Substitutions in a minibinder designed against an enterococcal Spx/MgsR family protein

The starting design was a 72-residue minibinder that rested its first and fourth helices against the target, an Spx/MgsR family RNA polymerase-binding regulatory protein from Enterococcus. All structures and shifts in binding described here were computed, and none was checked by experiment.

Target sequence: MGNILYSFRQSKARDDVVNWLIENKIFYNERKISKYEPLRRIEIINFLKLSDNGFEDILKRNLKKIEIDGNVHLIDELSTNQMIDMIIMKPLLLKNPILINKKKIIAGFQSNNMGIFIPKEVRKIKLEDLL

Starting binder sequence: MEKITIIDFNDQADLVIGGEKSKADLLAWAKEAAKKDPAWISIYKEIKAFTGNNTLEFIDFVERLEEKLEAQ

In silico complex, binder last:
Amino acid sequence: MGNILYSFRQSKARDDVVNWLIENKIFYNERKISKYEPLRRIEIINFLKLSDNGFEDILKRNLKKIEIDGNVHLIDELSTNQMIDMIIMKPLLLKNPILINKKKIIAGFQSNNMGIFIPKEVRKIKLEDLL
Amino acid sequence: MEKITIIDFNDQADLVIGGEKSKADLLAWAKEAAKKDPAWISIYKEIKAFTGNNTLEFIDFVERLEEKLEAQ
């Protein structure tokens, strides 16, 4: 499919990613996550599949601990399913925004890495190879 | 032009959620925001009164503040 921008709240980082996409004429659909439009389990699983380092790539940077049912747990001690359940319940644990397509993910605004979403130079090179 | 926006607040709250800043840092930010923009006085007071000690309570708290800010 095309590019999907997941946004979890209004933020400068979300605006920076959108401005970059517009400036580079890259189409996207925005999925605004809220209690009325919740994040789904399959979407989180897809983020993990696209990520090189799993949860570390998509969670906010210095999360160390989380409270579950009155007990404090280290993030590293949670099972994959427990962490997914927590993210569904509290999507603000994730970096904002998250930009994906079939093959790539960028979490947050990464000014040096946004270029991985530029398709045209790769298509141009392939066409020249066929001619 | 010293208007303080919901995006400014959200960015500060996100740093607290991520563990890059403390709740005390957010309170200090809110105190300065309230000096610049009277719309933030009540928000500063709510942040000052917040006693939650964990990330999930803090997320619930900031979501409630967002709703209040959007209603203004």
């Amino acid at each position: 499919m095309g590019n999907i921008l997941y946004s979890f709240r209004q933020s400068k980082a979300r605006d920076d990613v959108v401005n970059w996409l517009i400036e580079n004429k890259i189409f996207y659909n925005e999925r605004k996550i809220s209690k009325y439009e919740p994040l789904r389990r399959i979407e989180i699983i897809n983020f993990l599949k696209l990520s090189d380092n799993g949860f570390e790539d998509i969670l906010k940077r210095n999360l160390k601990k989380i409270e579950i049912d009155g007990n404090v747990h280290l993030i590293d001690e949670l099972s994959t399913n427990q962490m997914i359940d927590m993210i569904i319940m509290k999507p603000l644990l994730l970096k904002n925004p998250i930009l994906i397509n079939k093959k790539k993910i960028i979490a947050g605004f990464q000014s040096n890495n946004m270029g991985i979403f530029i398709p045209k130079e790769v298509r141009k090179i392939k066409l020249e190879d066929l001619l | 032009m010293e208007k303080i926006t919901i995006i400014d607040f959200n960015d500060q709250a996100d740093l607290v959620i991520g563990g890059e800043k403390s709740k005390a840092d957010l309170l200090a930010w809110a105190k300065e925001a309230a000096k610049k923009d009277p719309a933030w006085i009540s928000i500063y007071k709510e942040i000052k009164a917040f006693t939650g000690n964990n990330t999930l309570e803090f997320i619930d708290f900031v979501e409630r503040l967002e709703e209040k800010l959007e209603a203004q």

On binder helix 1, I7, N10 and D11 lay along target residues R9 to K12, D14 formed salt bridges with target R9 and K60, and I17 and G18 met the target loop beginning at K60. On helix 4, L56 and I59 covered a largely hydrophobic target patch of I66, M86, K90, L92 and L93, while D60, E66 and E67 paired with target K90, R9 and K35, respectively. Each variant was compared with the best design so far, termed the parent sequence.

I7A+F9Y ranked far worse than the starting design. Binder I7 had lain against target Q10, S11 and K12, whereas alanine reached only S11. Binder position 9 made little contact with either aromatic side chain, so the shortened residue 7 was the likelier cause, although it was not tested alone.

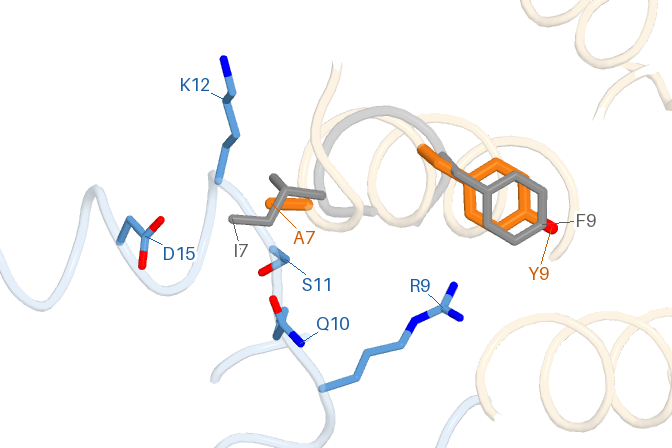
I7A+F9Y beside target R9 to K12, with old side chains in gray, new ones in orange and target residues in blue. Here and below, any dashes link polar atoms that lie close in one sampled model; the discussion ignores those that don't recur across predictions.

N10Y+D11E+T55A was much less likely to bind, by the model. In the parent, N10 had hydrogen-bonded to target R9 and the Q10 backbone, and D11 to the K12 backbone, while T55 made only marginal contact. The variant could not be placed reliably. Backbone hydrogen bonds demand precise geometry, which longer side chains may have spoiled.

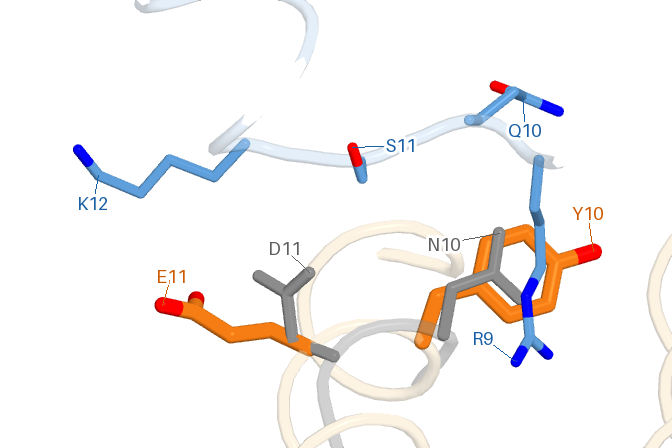
N10Y+D11E beside target R9, Q10, S11 and K12.

With I6E+D11K+N54D, the design ranked far worse. Binder K11 lost the hydrogen bond to the target K12 backbone. In a binder loop, D54 traded a hydrogen bond with target E67 for one with the D69 backbone, bringing its negative charge close to that of D69. Either the lost bond or this repulsion could have contributed; binder position 6 remained peripheral.

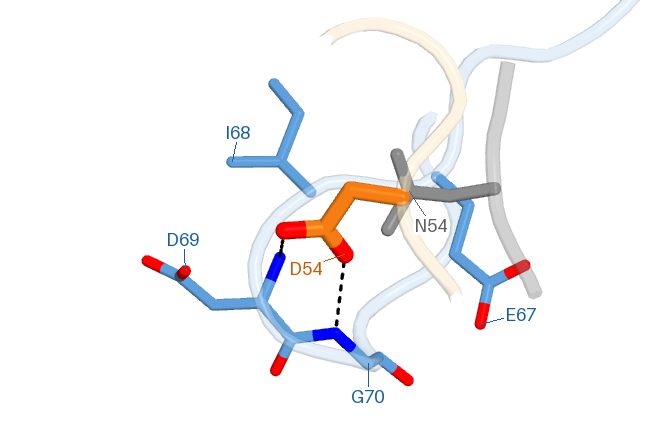
N54D near target E67, I68 and D69.

L56M+E63S ranked better and became the parent sequence. Binder M56 contacted the same target residues as leucine had (I66, M86 and K90), S63 largely withdrew from target L92, and D14 gained packing against target R9. Flexible methionine may have fitted the patch more comfortably, or removing a carboxylate from beside a leucine may have helped. The contacts did not distinguish these explanations.

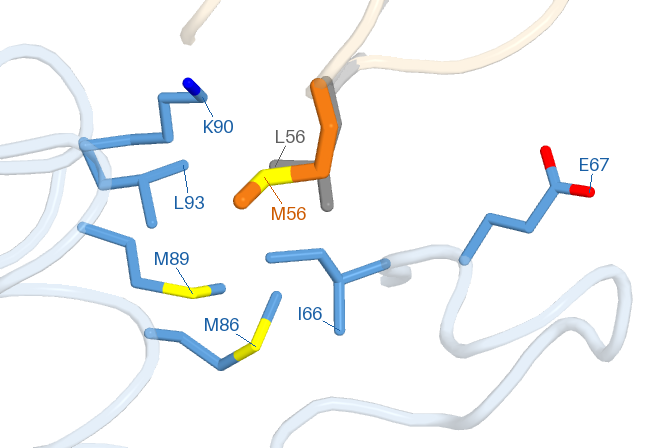
L56M among target I66, M86, K90 and L93.

Against this new parent, N10Y+E20R+E70F ranked far worse. No dependable binding mode emerged. The substitutions replaced binder residues that had hydrogen-bonded to target R9 and Q10, and put a positive charge where E20 had leaned on target R61. Both kinds of change plausibly suited this polar, basic surface poorly.

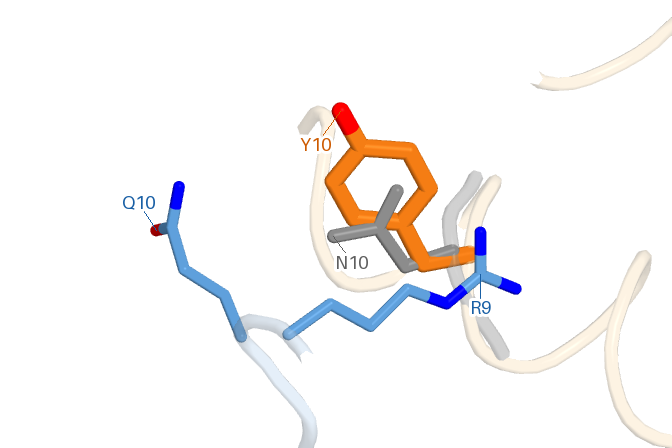
N10Y next to target R9 and Q10.

The model rated E20K+E66H much less likely to bind. Binder K20 brought a like charge near target R61, and H66 only grazed target R9, with which glutamate had formed a salt bridge. The bond from binder D11 to the target K12 backbone also disappeared, as did D14 packing on R9. This suggested that acidic residues were better partners for these arginines.

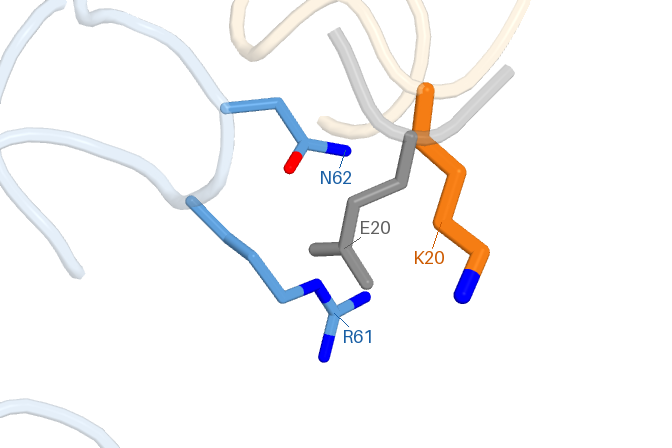
E20K near target R61 and N62.

N10L+D11S ranked far below the parent sequence. Binder L10 still rested on target R9 but could not make the hydrogen bonds of asparagine, and S11 scarcely reached target K12. Binder D14 also lost its salt bridge to target K60. Nonpolar contact was apparently a poor replacement for this polar network.

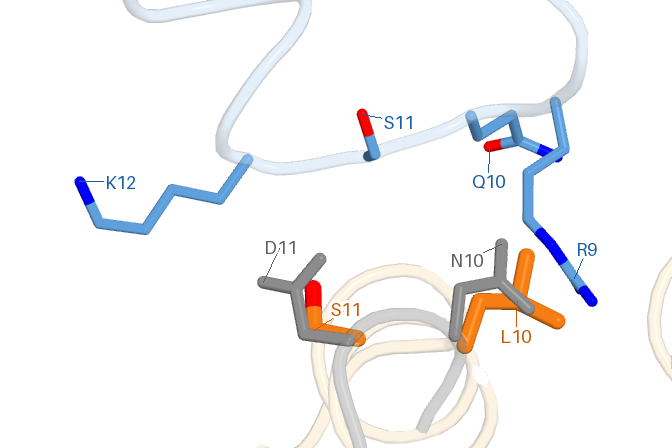
N10L+D11S along target R9 to K12.

For D14W+G18M+N53D, predicted binding was far less likely, and the binder's position was uncertain. Tryptophan could not reproduce the salt bridges from D14 to target R9 and K60. Binder G18 had made backbone-to-backbone hydrogen bonds with target N62 and L63, a close approach that a side chain might obstruct. Binder N53 had only brushed target E67.

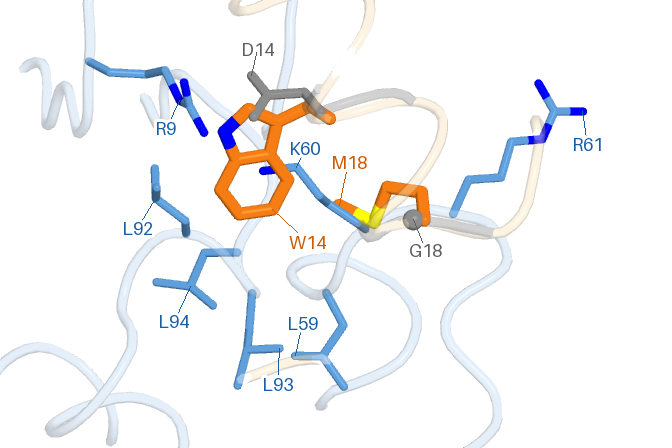
D14W+G18M laid onto the parent's pose, with target R9, K60, R61, L92 and L93.

D14E+G19N also ranked far worse, yielding no reliable complex. Glutamate preserved the charge at binder position 14, but its extra methylene may have misaligned the carboxylate between target R9 and K60. Alternatively, binder G19, which hardly contacted target N62, may have supplied flexibility needed in the loop after helix 1.

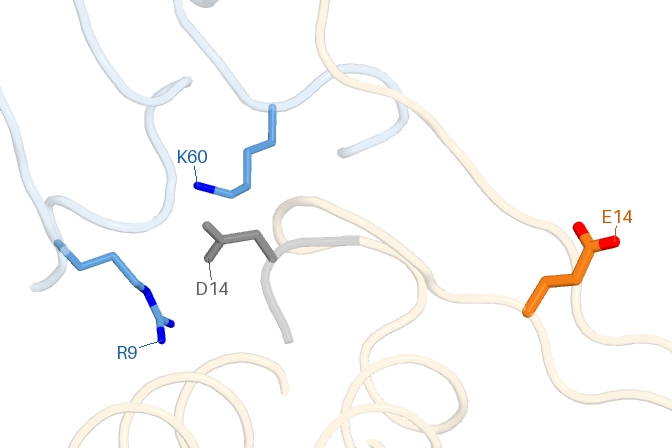
D14E laid onto the parent's pose, with target R9 and K60.

I17L+G19S+M56L was much less likely to bind, according to the model. Binder L17 kept contact with target K60 and S19 stayed marginal, but the intervening G18 lost its backbone bonds to target N62 and L63. The restored L56 no longer reached target I66. Since leucine had served there in the starting design, distortion around G18 seemed a likely contributor.

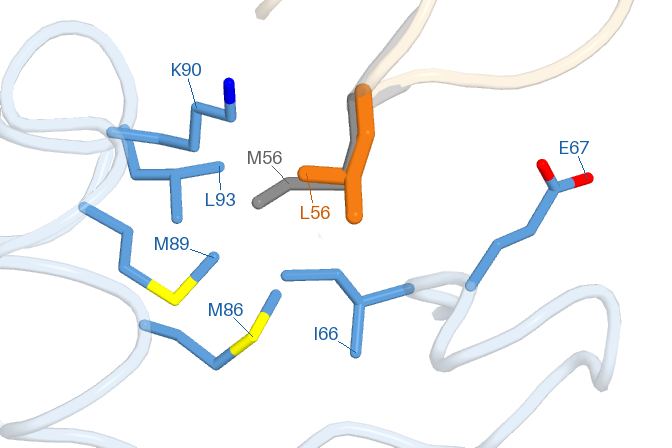
M56L among target I66, M86, K90 and L93.

The E20V+D60R variant ranked far worse and had no well-defined placement. Binder D60 had formed a salt bridge with target K90, so arginine would be expected to turn attraction into repulsion. Valine also removed the acidic side chain beside target R61.

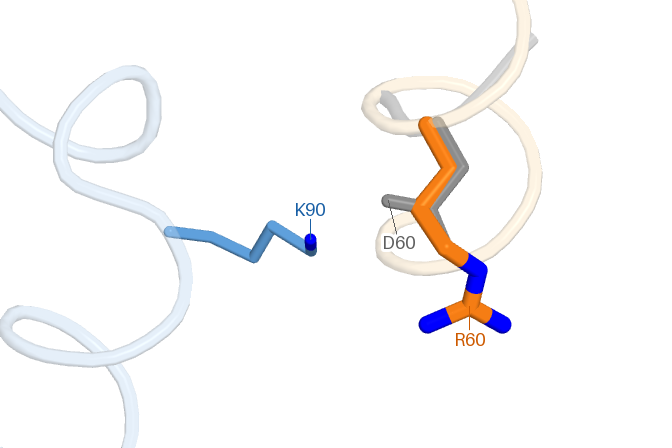
D60R beside target K90.

T55Q+D60N ranked worse, though by a smaller margin. Binder Q55 gained packing against target L63, while N60 held target K90 through a hydrogen bond in place of the salt bridge. The added contact may have been too little to offset the lost charge, or polar glutamine may itself have suited that hydrophobic spot poorly.

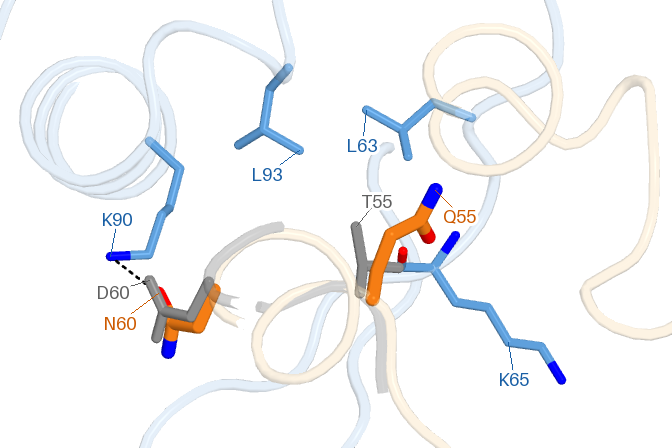
T55Q+D60N with target L63, K65, K90 and L93.

G19A+E66Y made binding far less likely in the model, which settled on no clear arrangement. Tyrosine removed the charge that had paired binder E66 with target R9, and alanine may have restricted the binder loop. Their effects could not be separated.

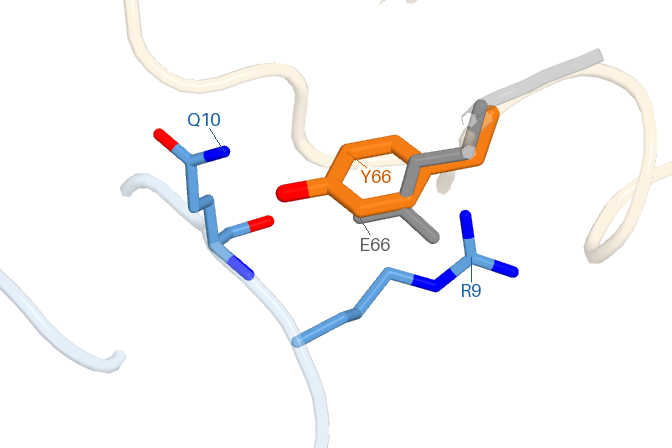
E66Y laid onto the parent's pose, with target R9 and Q10.

A far worse ranking followed N10D+E66M, whose contacts could not be assigned with confidence. Both original binder residues had engaged target R9, N10 by a hydrogen bond and E66 by a salt bridge. A new acid at position 10 evidently did not compensate, perhaps because aspartate lacks the hydrogen-bond donor of asparagine.

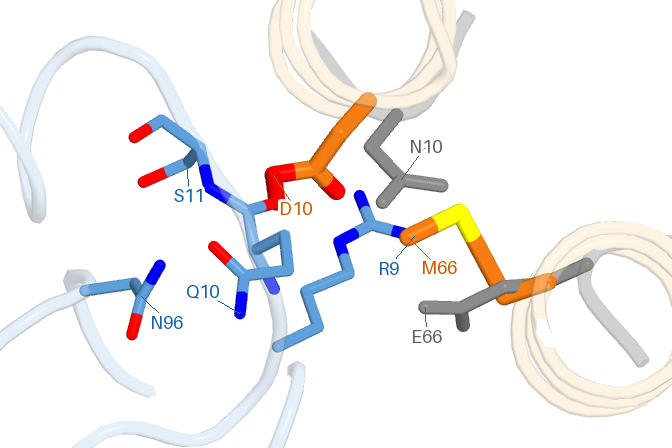
N10D+E66M around target R9, Q10 and S11.

I6V+N53K+E66I ranked much worse than the parent sequence. Binder positions 6 and 53 had little or no target contact before or after substitution. Isoleucine at binder position 66 lay against target R9 without a salt bridge, which pointed again to a need for negative charge there.

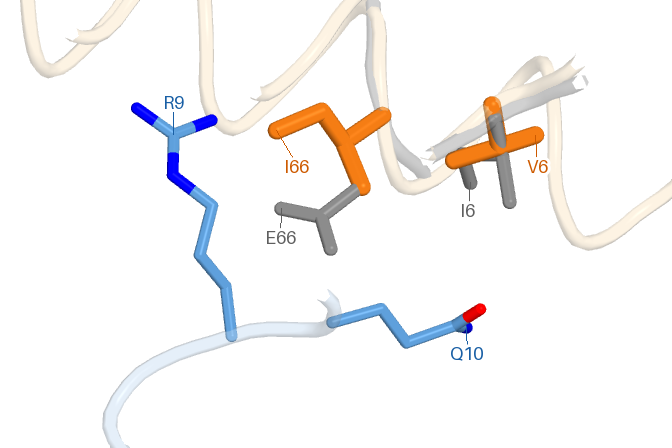
I6V+E66I near target R9 and Q10.

By the model, I6T+S63Y+E66M was far less likely to bind. Its orientation on the target remained unresolved. Methionine could not sustain the salt bridge to target R9, and tyrosine may have been too bulky near target L92. Binder I6 had only skimmed target Q10.

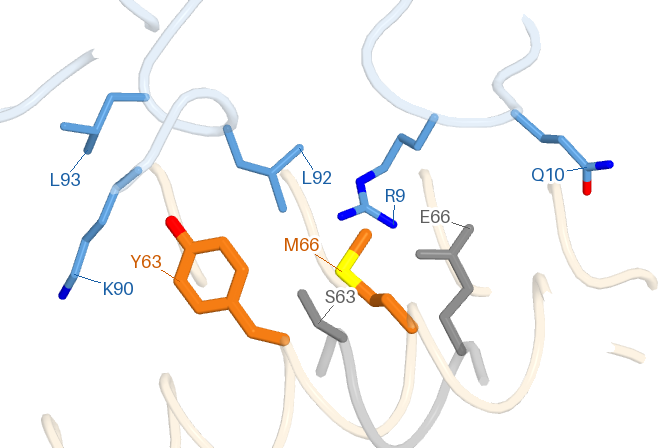
S63Y+E66M with target R9, Q10, K90 and L92.

N54Y+T55V+E70V ranked better and was carried forward. Binder Y54 gave up a hydrogen bond to target E67 but lay against both E67 and V72. Binder V55 nestled against target L63, I66 and L93, where the similarly shaped but polar threonine had made little contact. Meanwhile, V70 lost the hydrogen bond to target Q10, and binder D14 and M56 lost packing on target R9 and M86, respectively. The new hydrophobic contacts probably outweighed these losses, although no substitution was isolated.

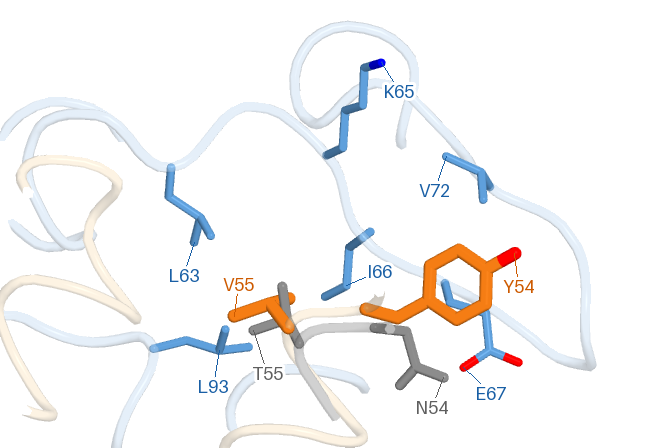
N54Y+T55V with target L63, I66, E67, V72 and L93.

The best design overall thus carried N54Y+T55V+L56M+E63S+E70V. It ranked better than the starting design, and its interface was predicted with confidence.

Final binder sequence: MEKITIIDFNDQADLVIGGEKSKADLLAWAKEAAKKDPAWISIYKEIKAFTGNYVMEFIDFVSRLEEKLVAQ

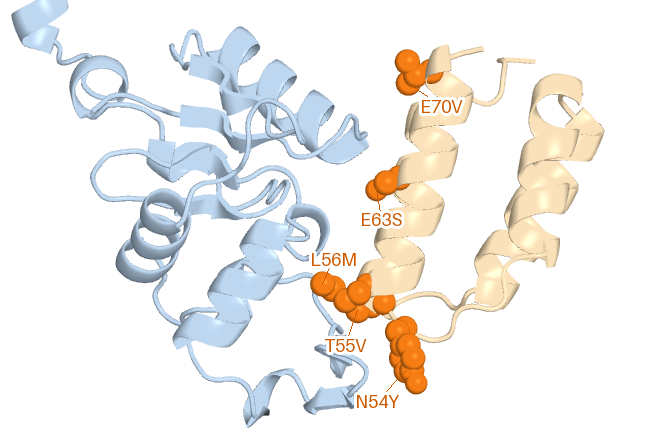
The final complex, with the target in pale blue, the binder in pale orange and side chains differing from the start as orange spheres.

Taken together, the predictions favored a binder that met the target's basic residues with acids: D14 for target R9 and K60, E66 for R9, D60 for K90, and E20 beside R61. Along binder helix 1, they favored isoleucines at 7 and 17 for packing, short hydrogen-bonding side chains at 10 and 11, and glycines at 18 and 19, where the two backbones approached. For the target surface of L63, I66, V72, L92 and L93, the preferred binder residues were an aromatic Y54 and nonpolar V55, M56 and I59, with a small S63 nearby. Because substitutions always came in groups, each preference remained an inference. The changes to avoid, by the model, were neutralizing or reversing those acids, adding negative charge near target D69, replacing the polar pair at 10 and 11, and adding bulk at binder positions 14, 18 and 19.